Biochemist: Which surface of the target does this antibody Fv cover?

The target is a bacterial lipoyl-binding domain-containing protein: MSVTVLVKLPKLGLTMQEGELVDWLVSDGDTVEAGQPIYLLGTDKVEHEIDSPAAGTIRLIGEVETKYQVGDVLAKIAPA

The starting design is: VH: EVQLQQSGAELVKPGASVKLSCTASGFTITDLNIHWVKQRPEKGLEWIGRINPKYGRTKYDPKFQDKATITADTSSNTAYLQLSSLTSEDTAVYYCAGAPYKVIDYWGQGTTLTVSS VL: DIQMTQSPASLSASVGETVTITCRASGNIDDVLAWYQQKQGKSPQLLVYNANNLADGVPSRFSGSGSGTQYSLKINSLQPEDFGSYYCQHYIGAPHTFGGGTKLEIK

A model of the two together, with the target as the first chain:
């Protein structure tokens, strides 16, 4: 059980191409649960809480207040 | 097409302050993170810091925390680098650089600063 | 803070040769690494981002590779226009530190 899970900027709508990492809701190295909110994603008019796709130890890669394209890696989760 | 136009060369005395400018065209500056990079003769590139002009928030290399102040004026589409208490170690070319995403992708032409006693 | 150690500091090569430049990070940067080319008297230009993605307009003879703390830029079949200085930079977090640079000279 050592497969790293990539946390990528999601495509939330058909025309979405980018979004802003507004804030992290967790700290680098935290243990997270699947479904736990881990960051705020800003799109045109709306902020979305994005949940962790897996349980494990999170490694933060994205910086807050930075734009990313759909599919960009924002974090990695190492399963327990 | 994004272009970053920097202010002209500066010749200043030790102990003075200087404010260098970087004006964006082709993008609204709030769509970029603006970085400042120092290059001394025969030295490599040194990252000074960056500003997110949308929020006005900055990050600095600790080496430059007490030397450099980065600001932006969204109404003029311009970022600034102010350098204080100038010494001969501050003689360098200073680049502004734009990152529409995280990586720096656009570079200004550089501003030469000479600090001469 | 993460430090980048770039090698070699200088390199001589002939047109048509293949060269490799390396950067080592003092900690894991998770592929968040760029390569820049700087010709004398000019601003740097982005070649590679996220370790292995070519920037638009960059010839395919350039390639980036590596993971974790070890990264490389490879230039196949050197052309006259490839001579100049090369820098790596991590940008995983502030400070976004550059490597010391590699001066590539024609033999």
């Amino acid at each position: 059980m050592s497969v790293t899970v990539l946390v990528k900027l999601p495509k939330l709508g058909l025309t979405m191409q980018e979004g802003e990492l507004v804030d992290w809701l967790v700290s680098d190295g935290d243990t997270v649960e699947a479904g736990q909110p881990i960051y705020l994603l800003g799109t045109d008019k709306v902020e979305h809480e994005i949940d962790s796709p897996a349980a494990g130890t999170i490694r933060l890669i994205g910086e807050v207040e930075t734009k990313y394209q759909v599919g960009d890696v924002l974090a990695k989760i190492a399963p327990a | 097409e994004v272009q970053l136009q920097q202010s002209g060369a500066e010749l200043v005395k030790p102990g003075a302050s200087v404010k260098l400018s970087c004006t964006a065209s082709g993008f609204t500056i709030t769509d970029l993170n603006i970085h400042w990079v120092k290059q001394r003769p025969e030295k490599g590139l040194e990252w000074i810091g960056r500003i997110n002009p949308k929020y006005g928030r900055t990050k600095y290399d600790p080496k430059f925390q007490d030397k450099a102040t980065i600001t932006a004026d969204t109404s003029s589409n311009t970022a600034y680098l102010q350098l204080s208490s100038l010494t001969s170690e501050d003689t360098a070319v200073y680049y502004c650089a734009g990152a529409p995403y995280k990586v720096i992708d656009y570079w200004g032409q550089g501003t030469t600063l000479t600090v001469s006693s | 803070d993460i430090q980048m150690t770039q090698s070699p500091a200088s390199l001589s090569a002939s047109v048509g040769e293949t060269v490799t430049i390396t950067c080592r990070a003092s900690g894991n940067i998770d592929d968040v690494l760029a390569w820049y080319q700087q010709k004398q008297g000019k601003s740097p230009q982005l070649l590679v981002y996220n370790a292995n993605n070519l920037a638009d307009g960059v010839p395919s003879r350039f390639s980036g590779s590596g993971s974790g703390t070890q990264y490389s830029l490879k230039i196949n079949s050197l052309q006259p226009e490839d001579f100049g200085s090369y820098y790596c930079q991590h940008y995983i977090g502030a400070p976004h530190t550059f490597g010391g640079g590699t001066k590539l000279e024609i033999k």

Structural biologist: It covers several strands and their adjoining loops, a surface rich in glutamates with some basic and hydrophobic residues alongside. All the structures and binding effects here come from computation rather than measurement. H: and L: mark the binder's heavy and light chains, each numbered sequentially, and target residues have no prefix.

Biochemist: What happens to binding with L:p.His96Arg, in CDR-L3?

Structural biologist: Predicted binding decreases. L:His96 hydrogen-bonds to Glu63, but the variant cannot be placed reliably on the target, so its contacts offer no explanation. The starting sequence remains our working design.

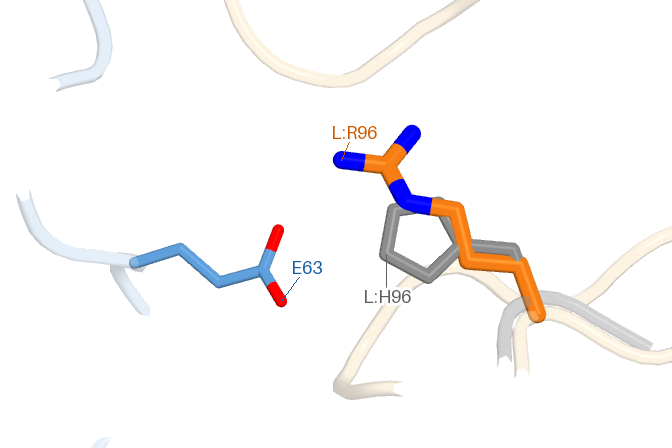
L:p.His96Arg is overlaid on the earlier pose near Glu63, with the old side chain gray, the new one orange and target residues blue. These views use one predicted model apiece and draw its polar contacts as dashes; the discussion ignores those that don't recur across predictions.

Biochemist: Does H:p.Tyr55Thr, in CDR-H2, raise, lower or preserve binding?

Structural biologist: It raises predicted binding and enters the working design. Tyrosine lies against Glu20 and Glu65, hydrogen-bonding to Glu20, whereas threonine touches and hydrogen-bonds to Glu65. The smaller residue may let its neighbours settle closer: H:Asn52 gains hydrogen bonds to both glutamates, and H:Asn33 to the Glu65 backbone.

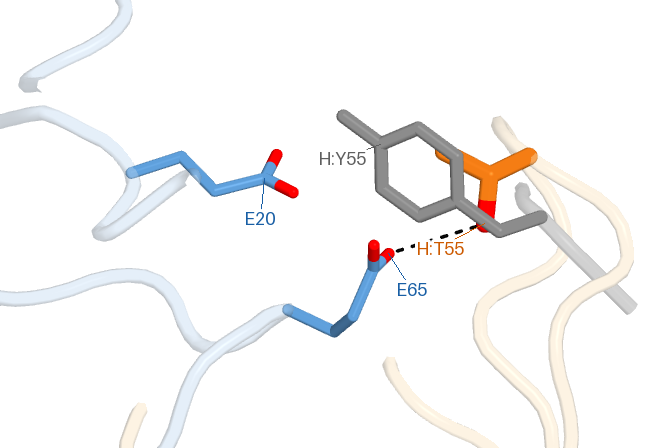
H:p.Tyr55Thr is shown with Glu20 and Glu65.

Biochemist: Does H:p.Lys102Val, in CDR-H3, compromise binding?

Structural biologist: No, it is predicted to strengthen it, and it carries forward. Lysine touches Tyr68 and forms a salt bridge with Asp72. Valine gives up that bridge and rests against Thr66 and Tyr68, which seem to suit a compact hydrophobic group. Elsewhere, H:Arg50 gains a salt bridge with Glu63.

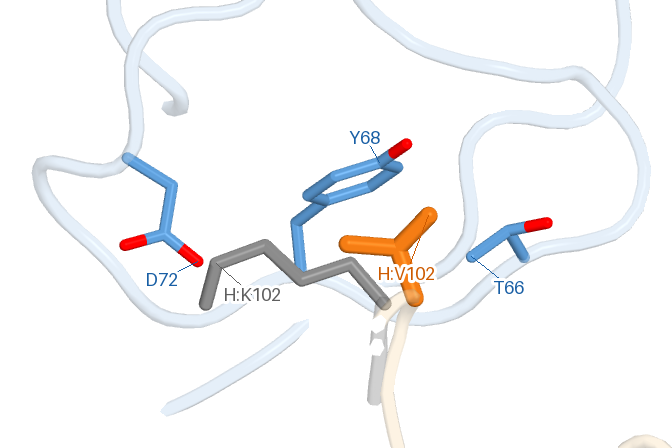
H:p.Lys102Val is shown with Thr66, Tyr68 and Asp72.

Biochemist: How does L:p.Gly93Phe, in CDR-L3, compare with the working design?

Structural biologist: It is expected to underperform badly and is dropped. Glycine only grazes Glu63, and phenylalanine only grazes Arg59. Perhaps the loop, as it stands, cannot position the ring usefully.

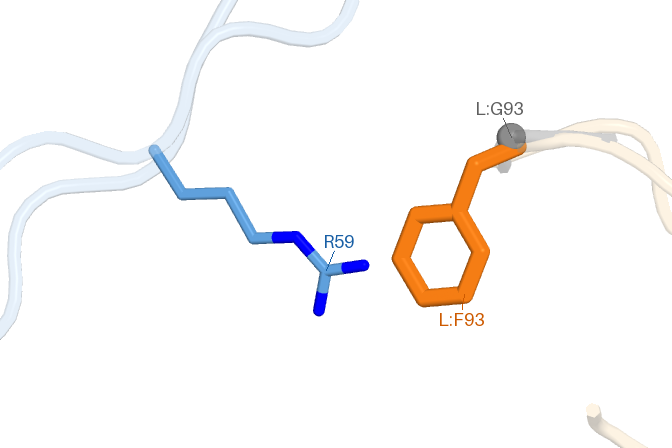
L:p.Gly93Phe appears near Arg59, with the old binder overlaid on the new pose.

Biochemist: In which direction do H:p.Pro53Ala, H:p.Arg57His and L:p.Gly93Phe together push binding?

Structural biologist: Sharply downward in the model, so none is kept. In CDR-H2, neither residue at H:53 holds a lasting contact, and histidine loses the salt bridge from H:Arg57 to Glu65. L:Phe93 reaches Ile61, but the binder shifts and loses hydrogen bonds to the Val64 and Glu65 backbone. This variant alone cannot apportion the blame.

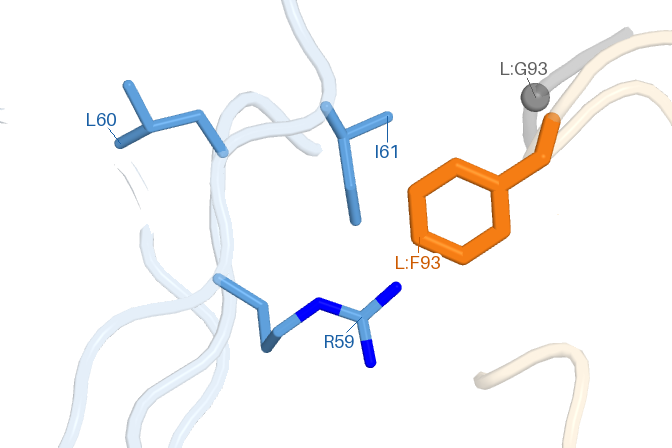
L:p.Gly93Phe appears near Arg59, Leu60 and Ile61, with the old binder overlaid on the new pose.

Biochemist: Is H:p.Arg57His alone an improvement?

Structural biologist: No, it is a large predicted regression, so arginine stays. It lies along Glu65 and pairs with its charge, while the shorter, mostly neutral histidine makes no stable contact. That suggests both reach and positive charge matter here.

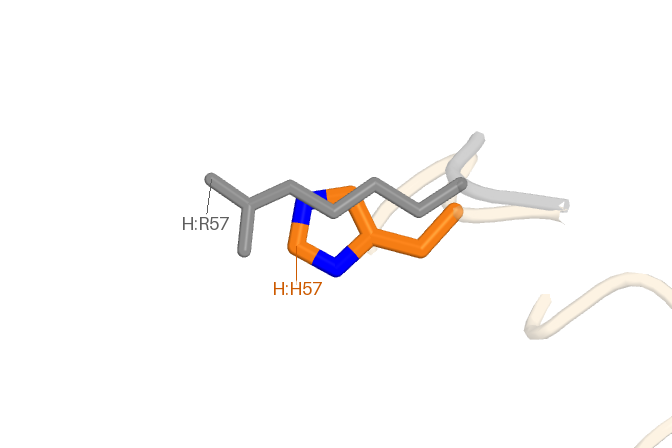
H:p.Arg57His appears with the old binder overlaid on the new pose and no target residue close enough to draw.

Biochemist: What happens with H:p.Arg50Trp, in CDR-H2?

Structural biologist: Computed binding decreases, and the change is set aside. Arginine makes a salt bridge with Glu63 and a hydrogen bond to the Val64 backbone. Tryptophan hydrogen-bonds to Glu63 and leans on Glu63 and Glu65, but a neutral ring apparently cannot replace what is lost.

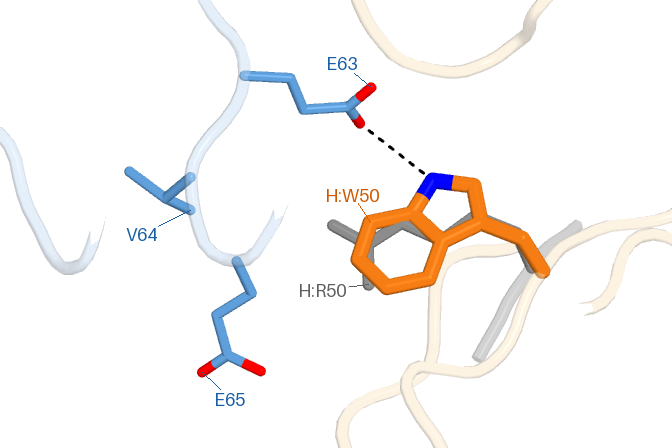
H:p.Arg50Trp is shown with Glu63, Val64 and Glu65.

Biochemist: Does combining L:p.Gly93Phe, L:p.Pro95Gly and L:p.His96Arg raise, lower or preserve binding?

Structural biologist: It raises predicted binding, and all three join the working design. L:Phe93 now nestles against Asp28, Leu60 and Ile61, with a backbone-to-backbone hydrogen bond to Ile61. L:Arg96 turns the hydrogen bond with Glu63 into a salt bridge. Neither residue at L:95 keeps hold of the target, but replacing rigid proline with glycine may let the loop seat L:Phe93. That is an inference, since the changes arrive together.

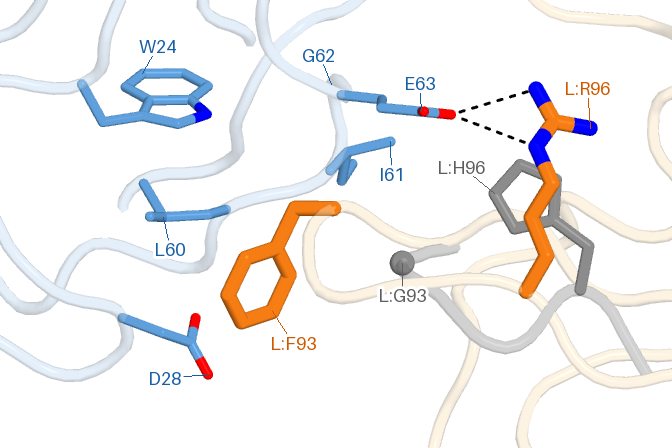
L:p.Gly93Phe and L:p.His96Arg are shown with residues including Asp28, Leu60, Ile61 and Glu63.

Biochemist: Does the reversal, L:p.Arg96His, compromise binding?

Structural biologist: No, modelled binding is about the same, and the working design keeps arginine. Histidine again hydrogen-bonds to Glu63, so the salt bridge seems dispensable. This points to L:93 and L:95 as the source of the preceding gain.

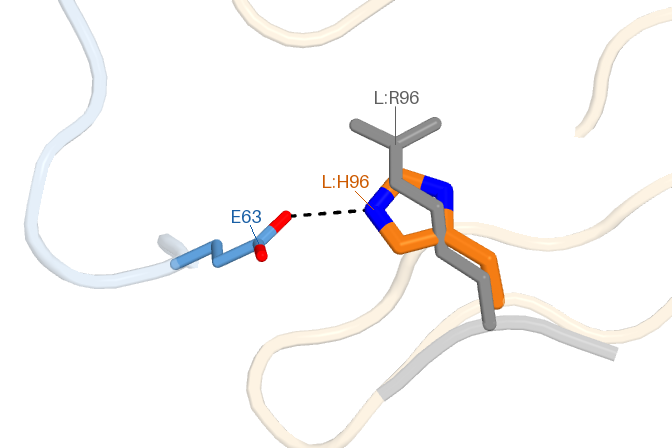
L:p.Arg96His is shown with Glu63.

Biochemist: How does H:p.Arg50Trp fare against this newer working design?

Structural biologist: It is again expected to underperform, so arginine stays. Tryptophan still contacts Glu63 and Glu65, but forfeits the Glu63 salt bridge and the Val64 backbone bond. The same loss in two backgrounds supports a preference for arginine.

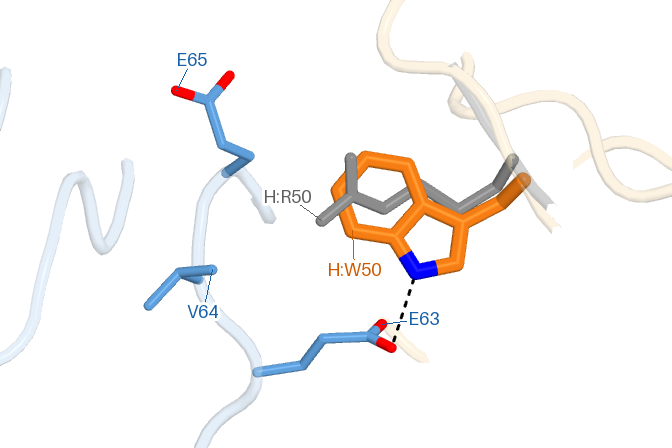
H:p.Arg50Trp is shown beside Glu63, Val64 and Glu65.

Biochemist: Which way does L:p.Phe93Gln push binding?

Structural biologist: Predicted binding stays roughly put, and phenylalanine remains. Glutamine loses the Asp28 contact but still lies against Leu60 and Ile61, keeps the Ile61 backbone bond and adds a hydrogen bond to the Leu60 backbone. Backbone placement may matter more here than an aromatic ring.

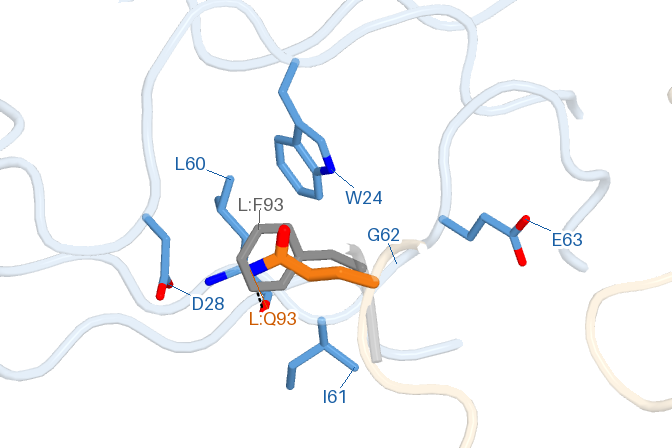
L:p.Phe93Gln is shown with residues including Asp28, Leu60 and Ile61.

Biochemist: Is H:p.Asn52Asp, in CDR-H2, an improvement?

Structural biologist: No, it is a severe computed regression and is discarded. Asparagine hydrogen-bonds to Glu20 and to both the side chain and backbone of Glu65. Aspartate has nearly the same shape, but lacks the amide donor and puts a negative charge near both glutamates, which probably repel it.

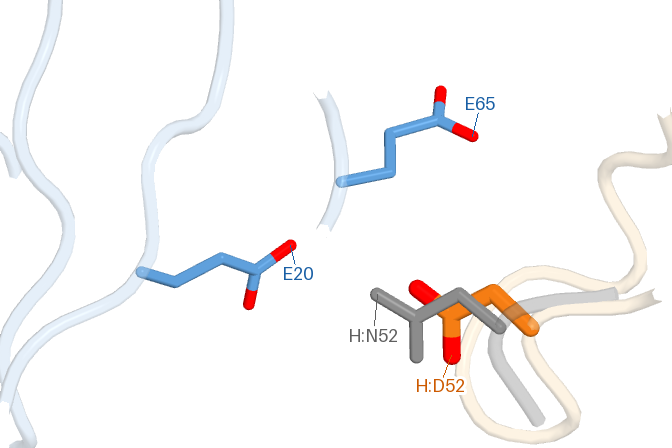
H:p.Asn52Asp is shown with Glu20 and Glu65.

Biochemist: What happens with L:p.Asp30Thr, in CDR-L1?

Structural biologist: Predicted binding decreases, so aspartate stays. It touches Ile61 and forms salt bridges with Arg59 and Lys76. Threonine rests against Ile61 and Lys76 without either bridge, suggesting that this basic patch prefers an acidic partner.

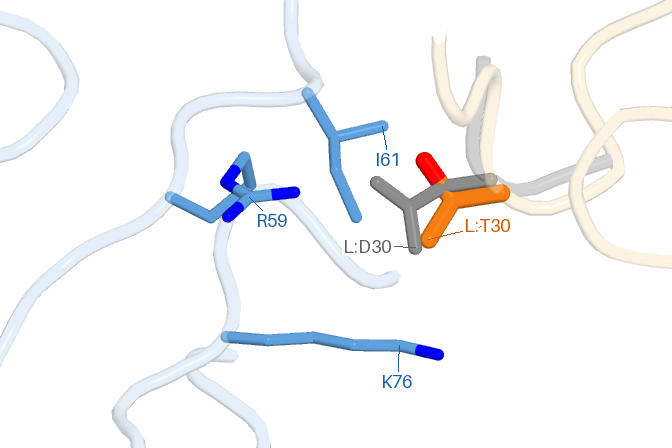
L:p.Asp30Thr is shown with Arg59, Ile61 and Lys76.

Biochemist: Does H:p.Asn52Thr raise, lower or preserve binding?

Structural biologist: It lowers modelled binding greatly and is not kept. Threonine touches and hydrogen-bonds to Glu65, but loses the bonds to Glu20 and the Glu65 backbone. Since a neutral replacement also does poorly, asparagine's hydrogen-bond network seems to matter beyond simply avoiding repulsion.

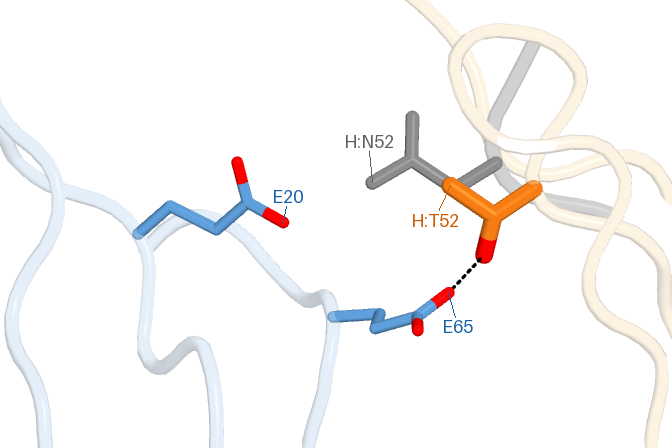
H:p.Asn52Thr is shown with Glu20 and Glu65.

Biochemist: Does L:p.Ile29Phe, in CDR-L1, compromise binding?

Structural biologist: Yes, predicted binding suffers, and isoleucine stays. It only brushes Arg59, while phenylalanine has no persistent contact, so the interface explains little. The larger ring might disturb the loop carrying L:Asp30.

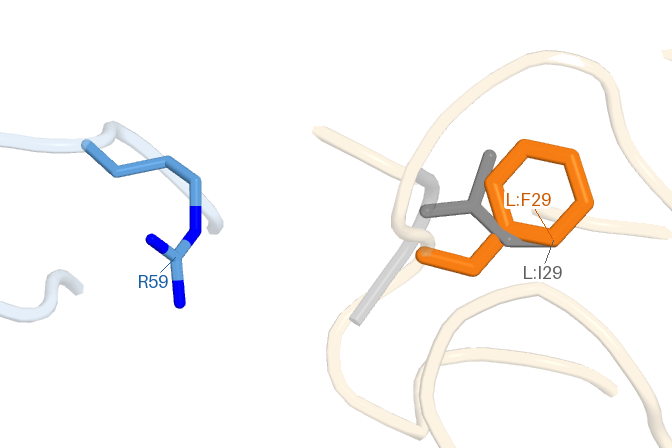
L:p.Ile29Phe is shown with Arg59.

Biochemist: Which design comes out best overall?

Structural biologist: The one carrying H:p.Tyr55Thr, H:p.Lys102Val, L:p.Gly93Phe, L:p.Pro95Gly and L:p.His96Arg. It is predicted to bind far better than the start, with a confidently modelled interface.

Its sequence is: VH: EVQLQQSGAELVKPGASVKLSCTASGFTITDLNIHWVKQRPEKGLEWIGRINPKTGRTKYDPKFQDKATITADTSSNTAYLQLSSLTSEDTAVYYCAGAPYVVIDYWGQGTTLTVSS VL: DIQMTQSPASLSASVGETVTITCRASGNIDDVLAWYQQKQGKSPQLLVYNANNLADGVPSRFSGSGSGTQYSLKINSLQPEDFGSYYCQHYIFAGRTFGGGTKLEIK

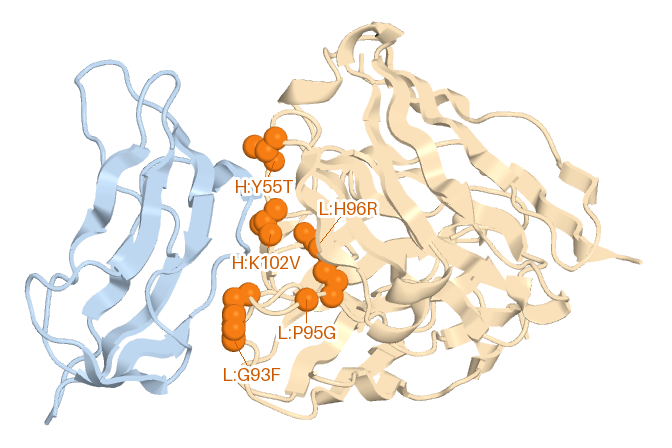
The final complex shows the target in pale blue, the binder in pale orange and the changed side chains as orange spheres.

Biochemist: So what does this target want from a binder?

Structural biologist: The predictions favor positive charges and hydrogen-bond donors facing Glu20, Glu63 and Glu65, especially H:Arg50, H:Asn52 and H:Arg57, and an acidic L:Asp30 facing Arg59 and Lys76. They prefer a small polar threonine at H:55 and a compact hydrophobic valine at H:102. H:Lys54 and H:Tyr101 also contact the target, though no variant tests them.

In CDR-L3, they favor a backbone bond to Ile61. With glycine at L:95, phenylalanine or glutamine serves at L:93, and arginine or histidine at L:96. They disfavor aspartate or threonine at H:52, trading away the salt bridges at H:50, H:57 or L:30, a bulky ring at L:29, and introducing L:Phe93 or L:Arg96 into an otherwise unchanged loop.